# A minibinder against an enzyme of heme biosynthesis

The target is an enzyme of heme biosynthesis from a Flammeovirgaceae bacterium, possibly a single domain of it.

Target sequence: MNIKRVKKLQKLLEKNPLDPFLIYAMTLEFLGKNNEFCLASFRKLLNEFPDYLPTYYQAAKLFADCGYVKEARATYELGIKKTELSKEIKALEEIKNAFKNFELEHEN

Starting binder sequence: SNMTLKELYERALREVDKIPRMSEGSKELAKKNIAKVFQKGITEDEEEAKEELLDYIDIAMALQGR

Folding the sequences together gives this model.
Amino acid sequence: MNIKRVKKLQKLLEKNPLDPFLIYAMTLEFLGKNNEFCLASFRKLLNEFPDYLPTYYQAAKLFADCGYVKEARATYELGIKKTELSKEIKALEEIKNAFKNFELEHEN
Amino acid sequence: SNMTLKELYERALREVDKIPRMSEGSKELAKKNIAKVFQKGITEDEEEAKEELLDYIDIAMALQGR
């Protein structure tokens, strides 16, 4: 966690509290530091900003790592669908590879 | 180095473009807020806008490592 960057994000979020770019960046500062905050923040992003595509990969990975296997699968599947619709080939490859690894680890 | 408001704005846009796994629509949303900061720098407070643009650059660069 970069304390100086968190303070920058806090100031920007005070001015733009519903900006998914800033919410996502703040969430990533707490990965590996505060799972409860990150889970709540990713669920907010998925509910309020479902077209903010960076959320899906990171949220699904955290859900899986915390044992929320059904939520992780649903998040990967929706993220793949939305990324296909955006026609972002590289992003689609990355989330599909992550989902494949998730299936190997959590499914037979 | 001492960058102008416009140079910082353009740099912030370029750094957002470099973020991996971000759709063009998601990039445009971030750029819209960066553009609002640029416009406030033209019409209201140039030095505050420059500081905010530098913050956006730092944040975008941090996301490039993710």

All structures and binding outcomes here were predicted by computation, and none was measured.

## The binder's tail and helix 3

In round 1, the binder carrying Arg66Phe was predicted to interact more strongly with the target than the starting design did. At the binder's C-terminus, arginine had rested against target Leu28 and hydrogen-bonded to its backbone. Phenylalanine gave up that bond but lay against both Leu28 and Leu31 of the target, suggesting that this greasy patch rewards nonpolar cover. The mutation was kept.

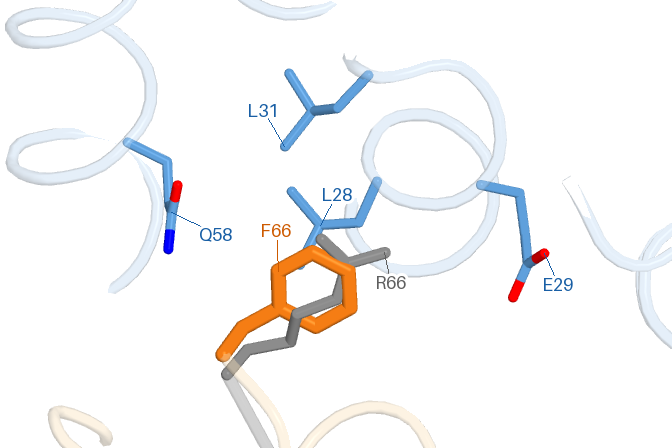
Arg66Phe near target Leu28 and Leu31, with the old side chain gray, the new one orange and target residues blue. In every panel, a dashed line is a polar contact in that particular model; the text counts only contacts that most of the models share.

Once Asp55Lys was made in round 2, the modelled grip was far looser than that of the best design so far. The aspartate, on helix 3, had touched target Lys8. With lysine there, the binder docked differently, and the new residue met target Asn16 and formed a salt bridge with target Asp19. Placing a positive charge beside Lys8 probably disfavored the original arrangement.

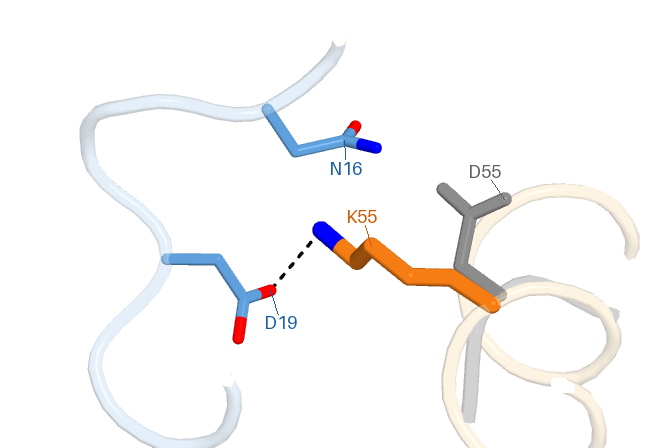
Asp55Lys with target Asn16 and Asp19, the old binder laid onto the new pose.

## The loop before helix 2

Introducing Arg21Tyr in round 3 left predicted binding essentially intact. This loop arginine had leaned on target Tyr57 and Glu94. Tyrosine reached the same partners and added a hydrogen bond from its backbone to Glu94, so the positive charge appeared dispensable. With no clear gain, Arg21 stayed.

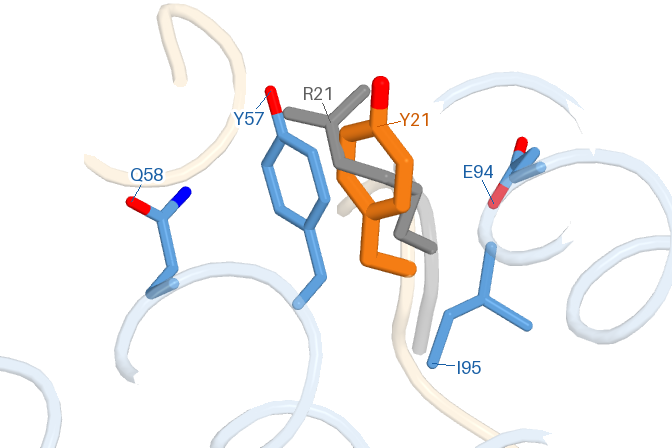
Arg21Tyr beside target Tyr57 and Glu94.

With Arg21Val, in round 4, the computed interaction was weaker than that of the best design so far. Valine lost Tyr57 and only grazed target Pro54, Ala91 and Glu94, although binder Met22 picked up target Tyr52. Read alongside the tyrosine result, this suggested that position 21 needs a side chain large enough to reach across.

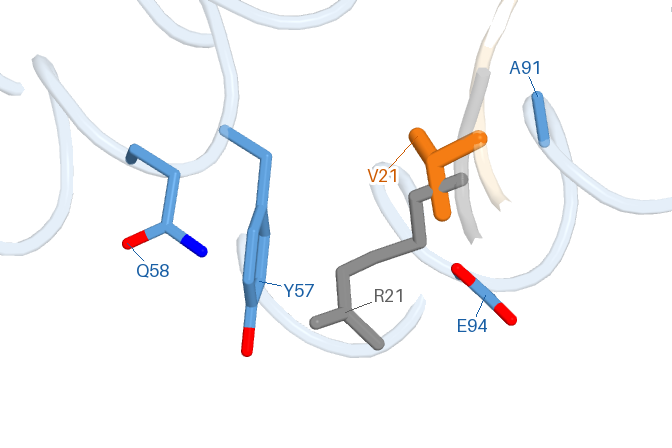
Arg21Val with target Tyr57, Ala91 and Glu94.

Round 5 made Ser23Thr, and the binder was predicted to hold the target more tightly. Serine, further along the same loop, had contacted target Glu88. Threonine kept that contact and also reached target Leu53, plausibly because its extra methyl group supplied nonpolar surface without sacrificing the hydroxyl. Thr23 joined Phe66 in the best design so far.

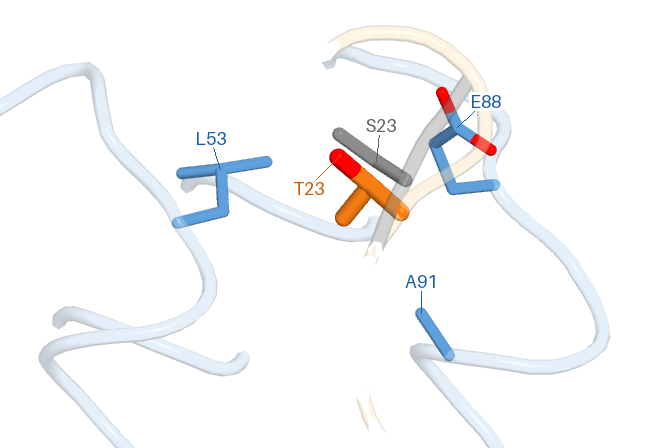
Ser23Thr next to target Leu53 and Glu88.

Introducing Thr23Tyr in round 6 left expected binding about where it was. The ring retained target Leu53 and Glu88 and extended to Pro54 and Ala91. Binder Arg21 and Asp55 gained salt bridges to target Glu94 and Lys11, respectively, while binder Glu24 stopped packing against Glu88. The wider contact brought no net benefit, and threonine remained.

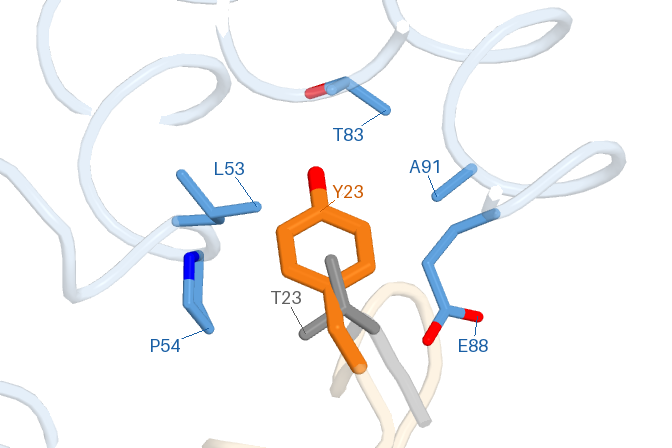
Thr23Tyr among target Leu53, Pro54, Glu88 and Ala91.

## The end of helix 3 and the start of helix 2

Carrying Leu63Phe in round 7, the binder formed a much weaker predicted interaction than the best design so far. Both side chains sat against target Phe21, Tyr24, Ala25 and Leu28. However, binder Arg21 lost target Tyr57 and binder Phe66 lost target Leu31, despite a new salt bridge from binder Asp55 to target Lys11. The rigid, larger ring may have fitted this hydrophobic site poorly and disturbed the packing elsewhere.

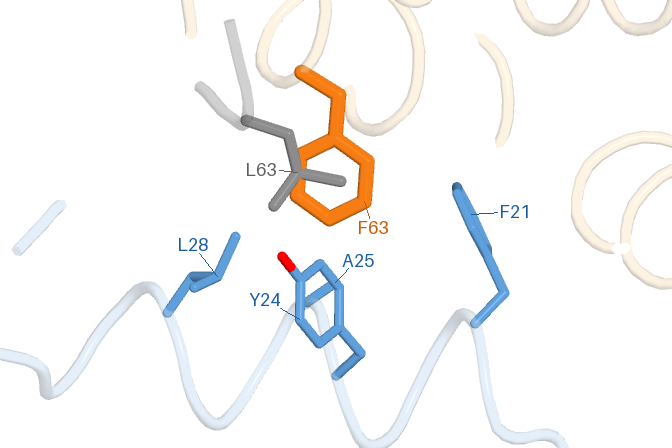
Leu63Phe against target Phe21, Tyr24, Ala25 and Leu28.

After Glu24Tyr in round 8, the modelled grip was about as tight as before. At the start of helix 2, glutamate had packed against target Glu88 and hydrogen-bonded to it through the binder's backbone. Tyrosine lost the packing but kept the bond. The useful contact thus seemed to belong to the main chain, and the mutation was not adopted.

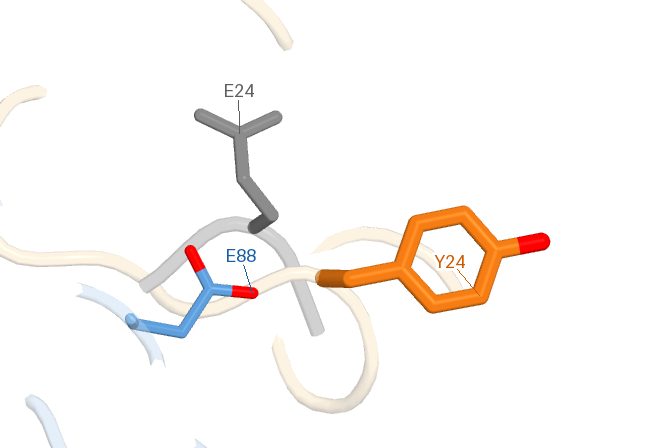
Glu24Tyr beside target Glu88.

## Along helix 3

Introducing Glu52Arg in round 9 sharply lowered predicted binding. The binder's glutamate had lain against target Leu12 and Lys15, forming a salt bridge with the lysine. Arginine found no lasting partner, and the binder took a different pose. As at position 55, a positive charge facing this lysine-rich target helix was the likely trouble.

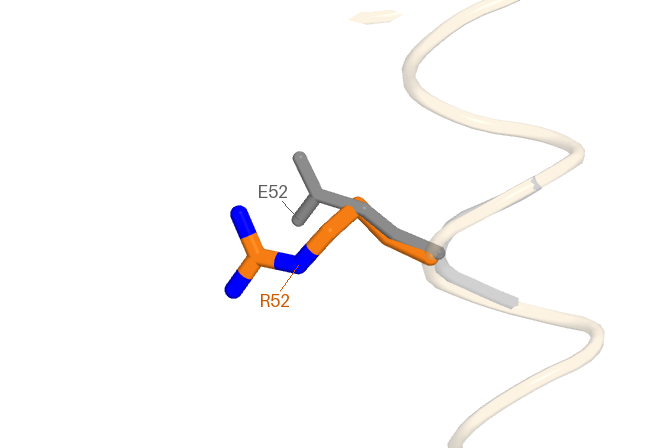
Glu52Arg, with the old binder laid onto the new pose and no target residue near enough to draw.

With Glu52Gly in round 10, the computed interaction roughly matched that of the best design so far. Glycine gave up the contacts with target Leu12 and Lys15, while binder Asp55 gained a salt bridge to target Lys11, perhaps compensating. This refined the previous lesson: losing the glutamate was tolerable, so arginine probably did harm of its own. Glu52 was retained.

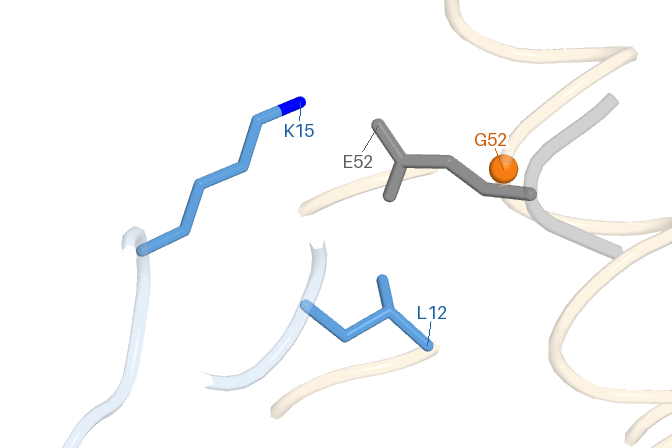
Glu52Gly opposite target Leu12 and Lys15.

Once Glu52Pro was made in round 11, the predicted grip was far looser. The binder could not be placed reliably on the target, so no new contacts could be trusted. Since glycine had also forfeited the salt bridge, the likelier cause was structural: proline lacks the backbone NH that a helix needs and could have distorted helix 3.

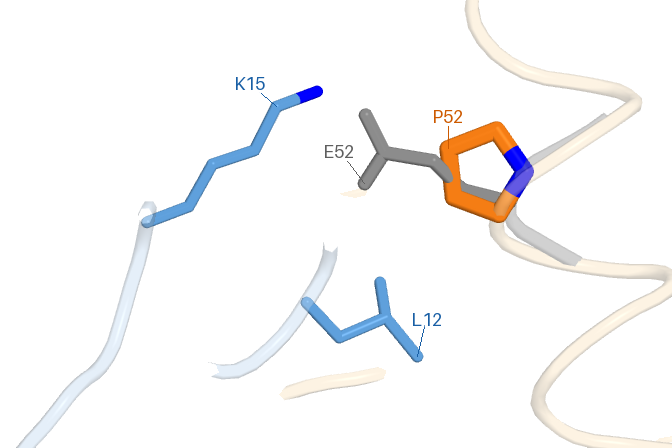
Glu52Pro near target Leu12 and Lys15, the variant laid onto the earlier design's pose.

Introducing Ala62Val in round 12 greatly reduced expected binding. Both residues touched target Arg5 from the far end of helix 3, but with valine, binder Ile59 lost its own contact with Arg5, while binder Met22 gained target Tyr52. These small changes hardly explained so large a drop. Valine's branched side chain may have crowded the site, and it also suits helices less well than alanine.

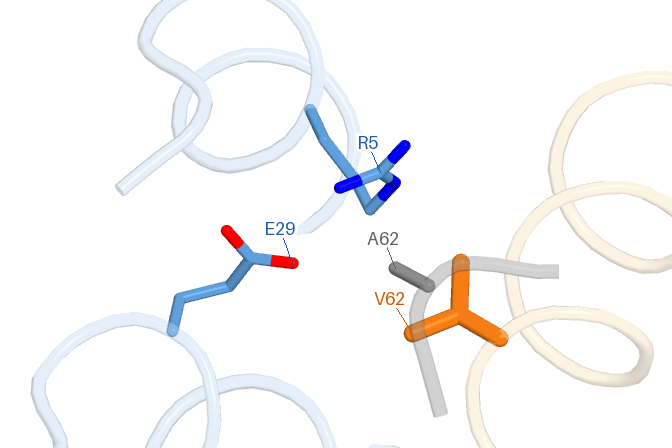
Ala62Val with target Arg5 and Glu29.

## The paired helices and the adjoining loop

Carrying Ser26Ala in round 13, the binder was predicted to interact more strongly than the best design so far. On helix 2, alanine nestled against target Tyr52 and Pro54 just as serine had, and binder Met22 gained a contact with target Tyr24. Removing a hydroxyl from between these rings may have eased burial, and alanine also favors a helix. Ala26 was carried forward with Thr23 and Phe66.

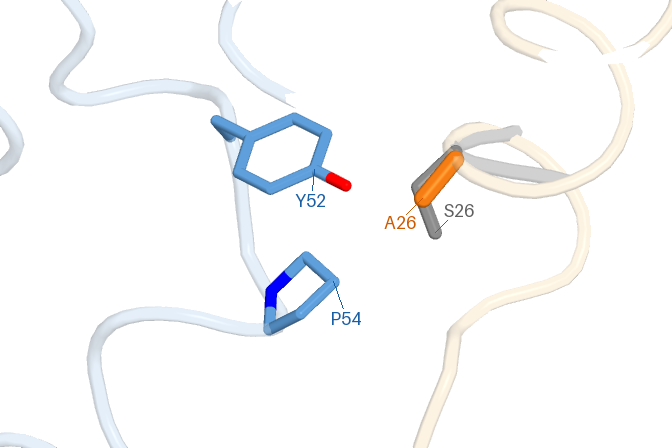
Ser26Ala against target Tyr52 and Pro54.

After Tyr56Val in round 14, the modelled hold on the target was little changed. From helix 3, tyrosine had covered target Leu12, Phe21 and Leu22, whereas valine merely brushed Leu12. The contacts did not explain why so much packing could be spared, a reminder that a well-connected residue need not be essential. Tyr56 stayed.

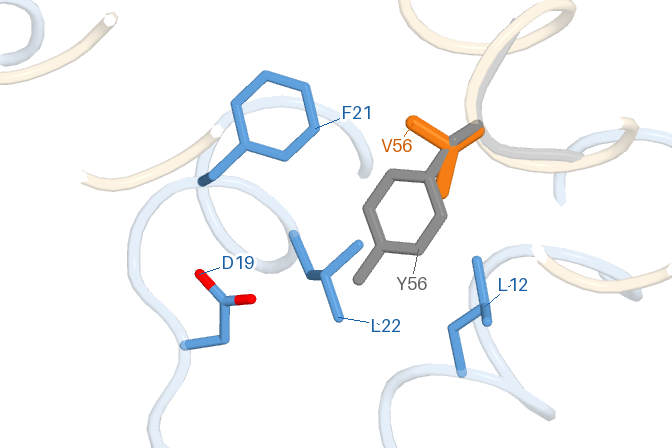
Tyr56Val facing target Leu12, Phe21 and Leu22.

Introducing Asn33Lys in round 15 lowered predicted binding steeply. The helix 2 asparagine had hydrogen-bonded to target Asp19. Lysine, despite its complementary charge, made no persistent contact, and the binder shifted. In its loop, Arg21, Met22 and Thr23 lost target Tyr57, Phe21 and Leu53, respectively. Instead, the Arg21 backbone bonded to target Gln58, and Thr23 met target Tyr57 and Glu94. The short asparagine had probably helped set the binder's position in a way that lysine could not.

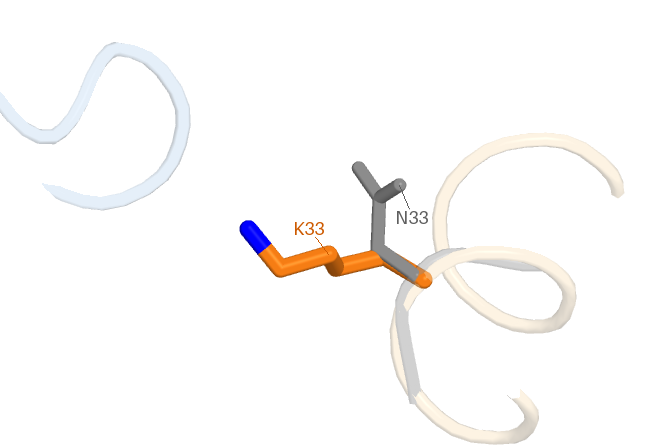
Asn33Lys, with the old binder laid onto the new pose and no target residue close enough to show.

With Glu51Trp in round 16, the computed interaction was on a par with that of the best design so far. This helix 3 glutamate had only skimmed target Lys11, and tryptophan made no consistent contact. The position seemed too peripheral for a large hydrophobic group to help, and the mutation was set aside.

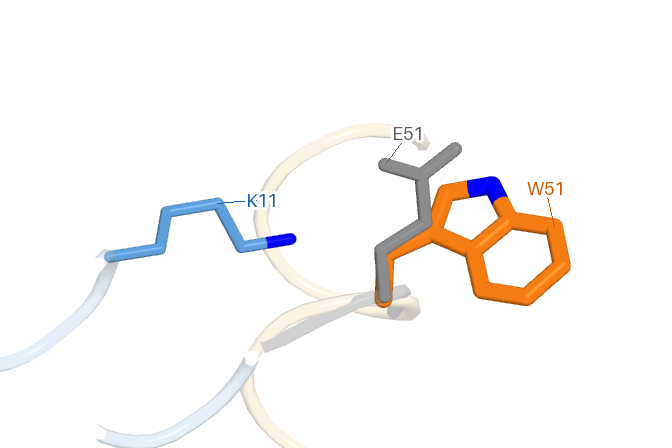
Glu51Trp near target Lys11.

Once Leu29Ile was made in round 17, the binder was expected to grip about as tightly as before. Both isomers packed from helix 2 against target Pro20 and Tyr52. This site apparently accepted either branching pattern in a nonpolar side chain of that size, and Leu29 was left in place.

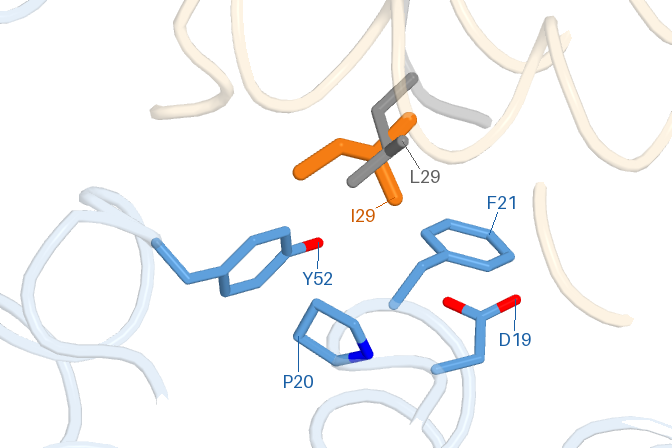
Leu29Ile against target Pro20 and Tyr52.

Introducing Thr23Lys in round 18 cut predicted binding by a large margin. Lysine still touched target Leu53 and Glu88, but formed no salt bridge with the glutamate, and the backbone of binder Gly25 lost its hydrogen bond to Glu88. Size alone was an unlikely cause, since tyrosine had been tolerated. The flexible, charged side chain may instead have upset the way the start of helix 2 met Glu88.

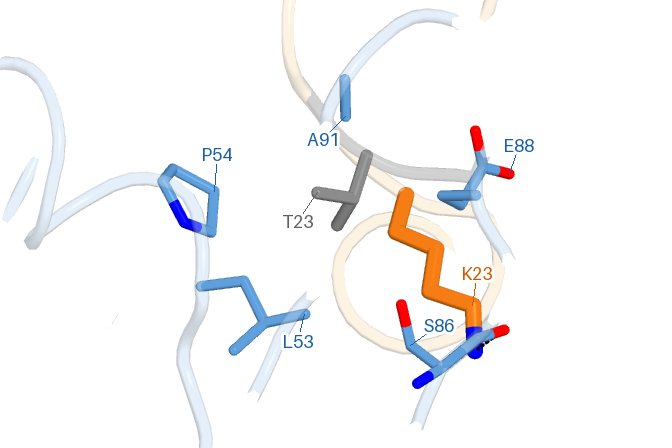
Thr23Lys with target Leu53 and Glu88.

## The whole interface

The best design overall combined Ser23Thr, Ser26Ala and Arg66Phe. It was predicted to bind far better than the starting design, with a confidently modelled interface.

Final binder sequence: SNMTLKELYERALREVDKIPRMTEGAKELAKKNIAKVFQKGITEDEEEAKEELLDYIDIAMALQGF

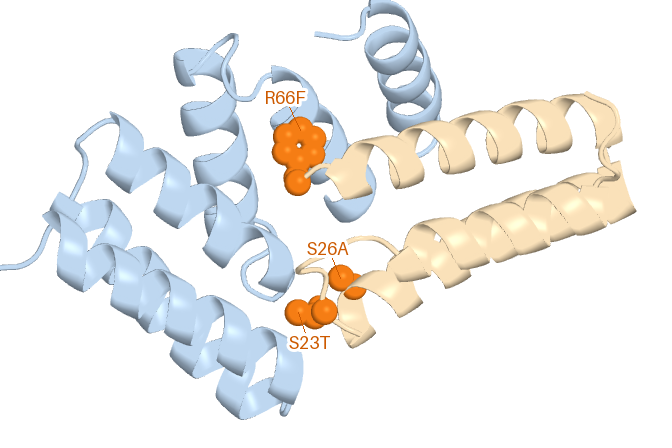
The final complex, with the target pale blue, the binder pale orange and the side chains that differ from the start as orange spheres.

## What this target wants from a binder

The predictions favored well-fitted nonpolar cover for the target's hydrophobic surface. Binder Ile59 and Leu63 lay over the region around target Phe21, with leucine much preferred to phenylalanine at 63, while phenylalanine at 66 extended the cover to target Leu28 and Leu31. Around target Pro20, Tyr52 and Pro54, they favored alanine at binder position 26 and either leucine or isoleucine at 29. In the binder's loop, position 21 did best with a side chain that reached target Tyr57, and position 23 with threonine or tyrosine against target Leu53.

Among polar contacts, the predictions favored keeping binder Asn33 on target Asp19 and the backbone of binder residues 24 and 25 on target Glu88. Acidic residues at binder positions 48, 52, 55 and 58 faced target Arg5, Lys8 and Lys15, although the salt bridge from 52 could be spared. Binder positions 24, 51 and 56 also accepted the substitutions tried.

The changes to avoid, according to the models, were lysine at binder positions 23, 33 and 55, arginine or proline at 52, a short valine at 21, and the bulkier replacements tried at 62 and 63.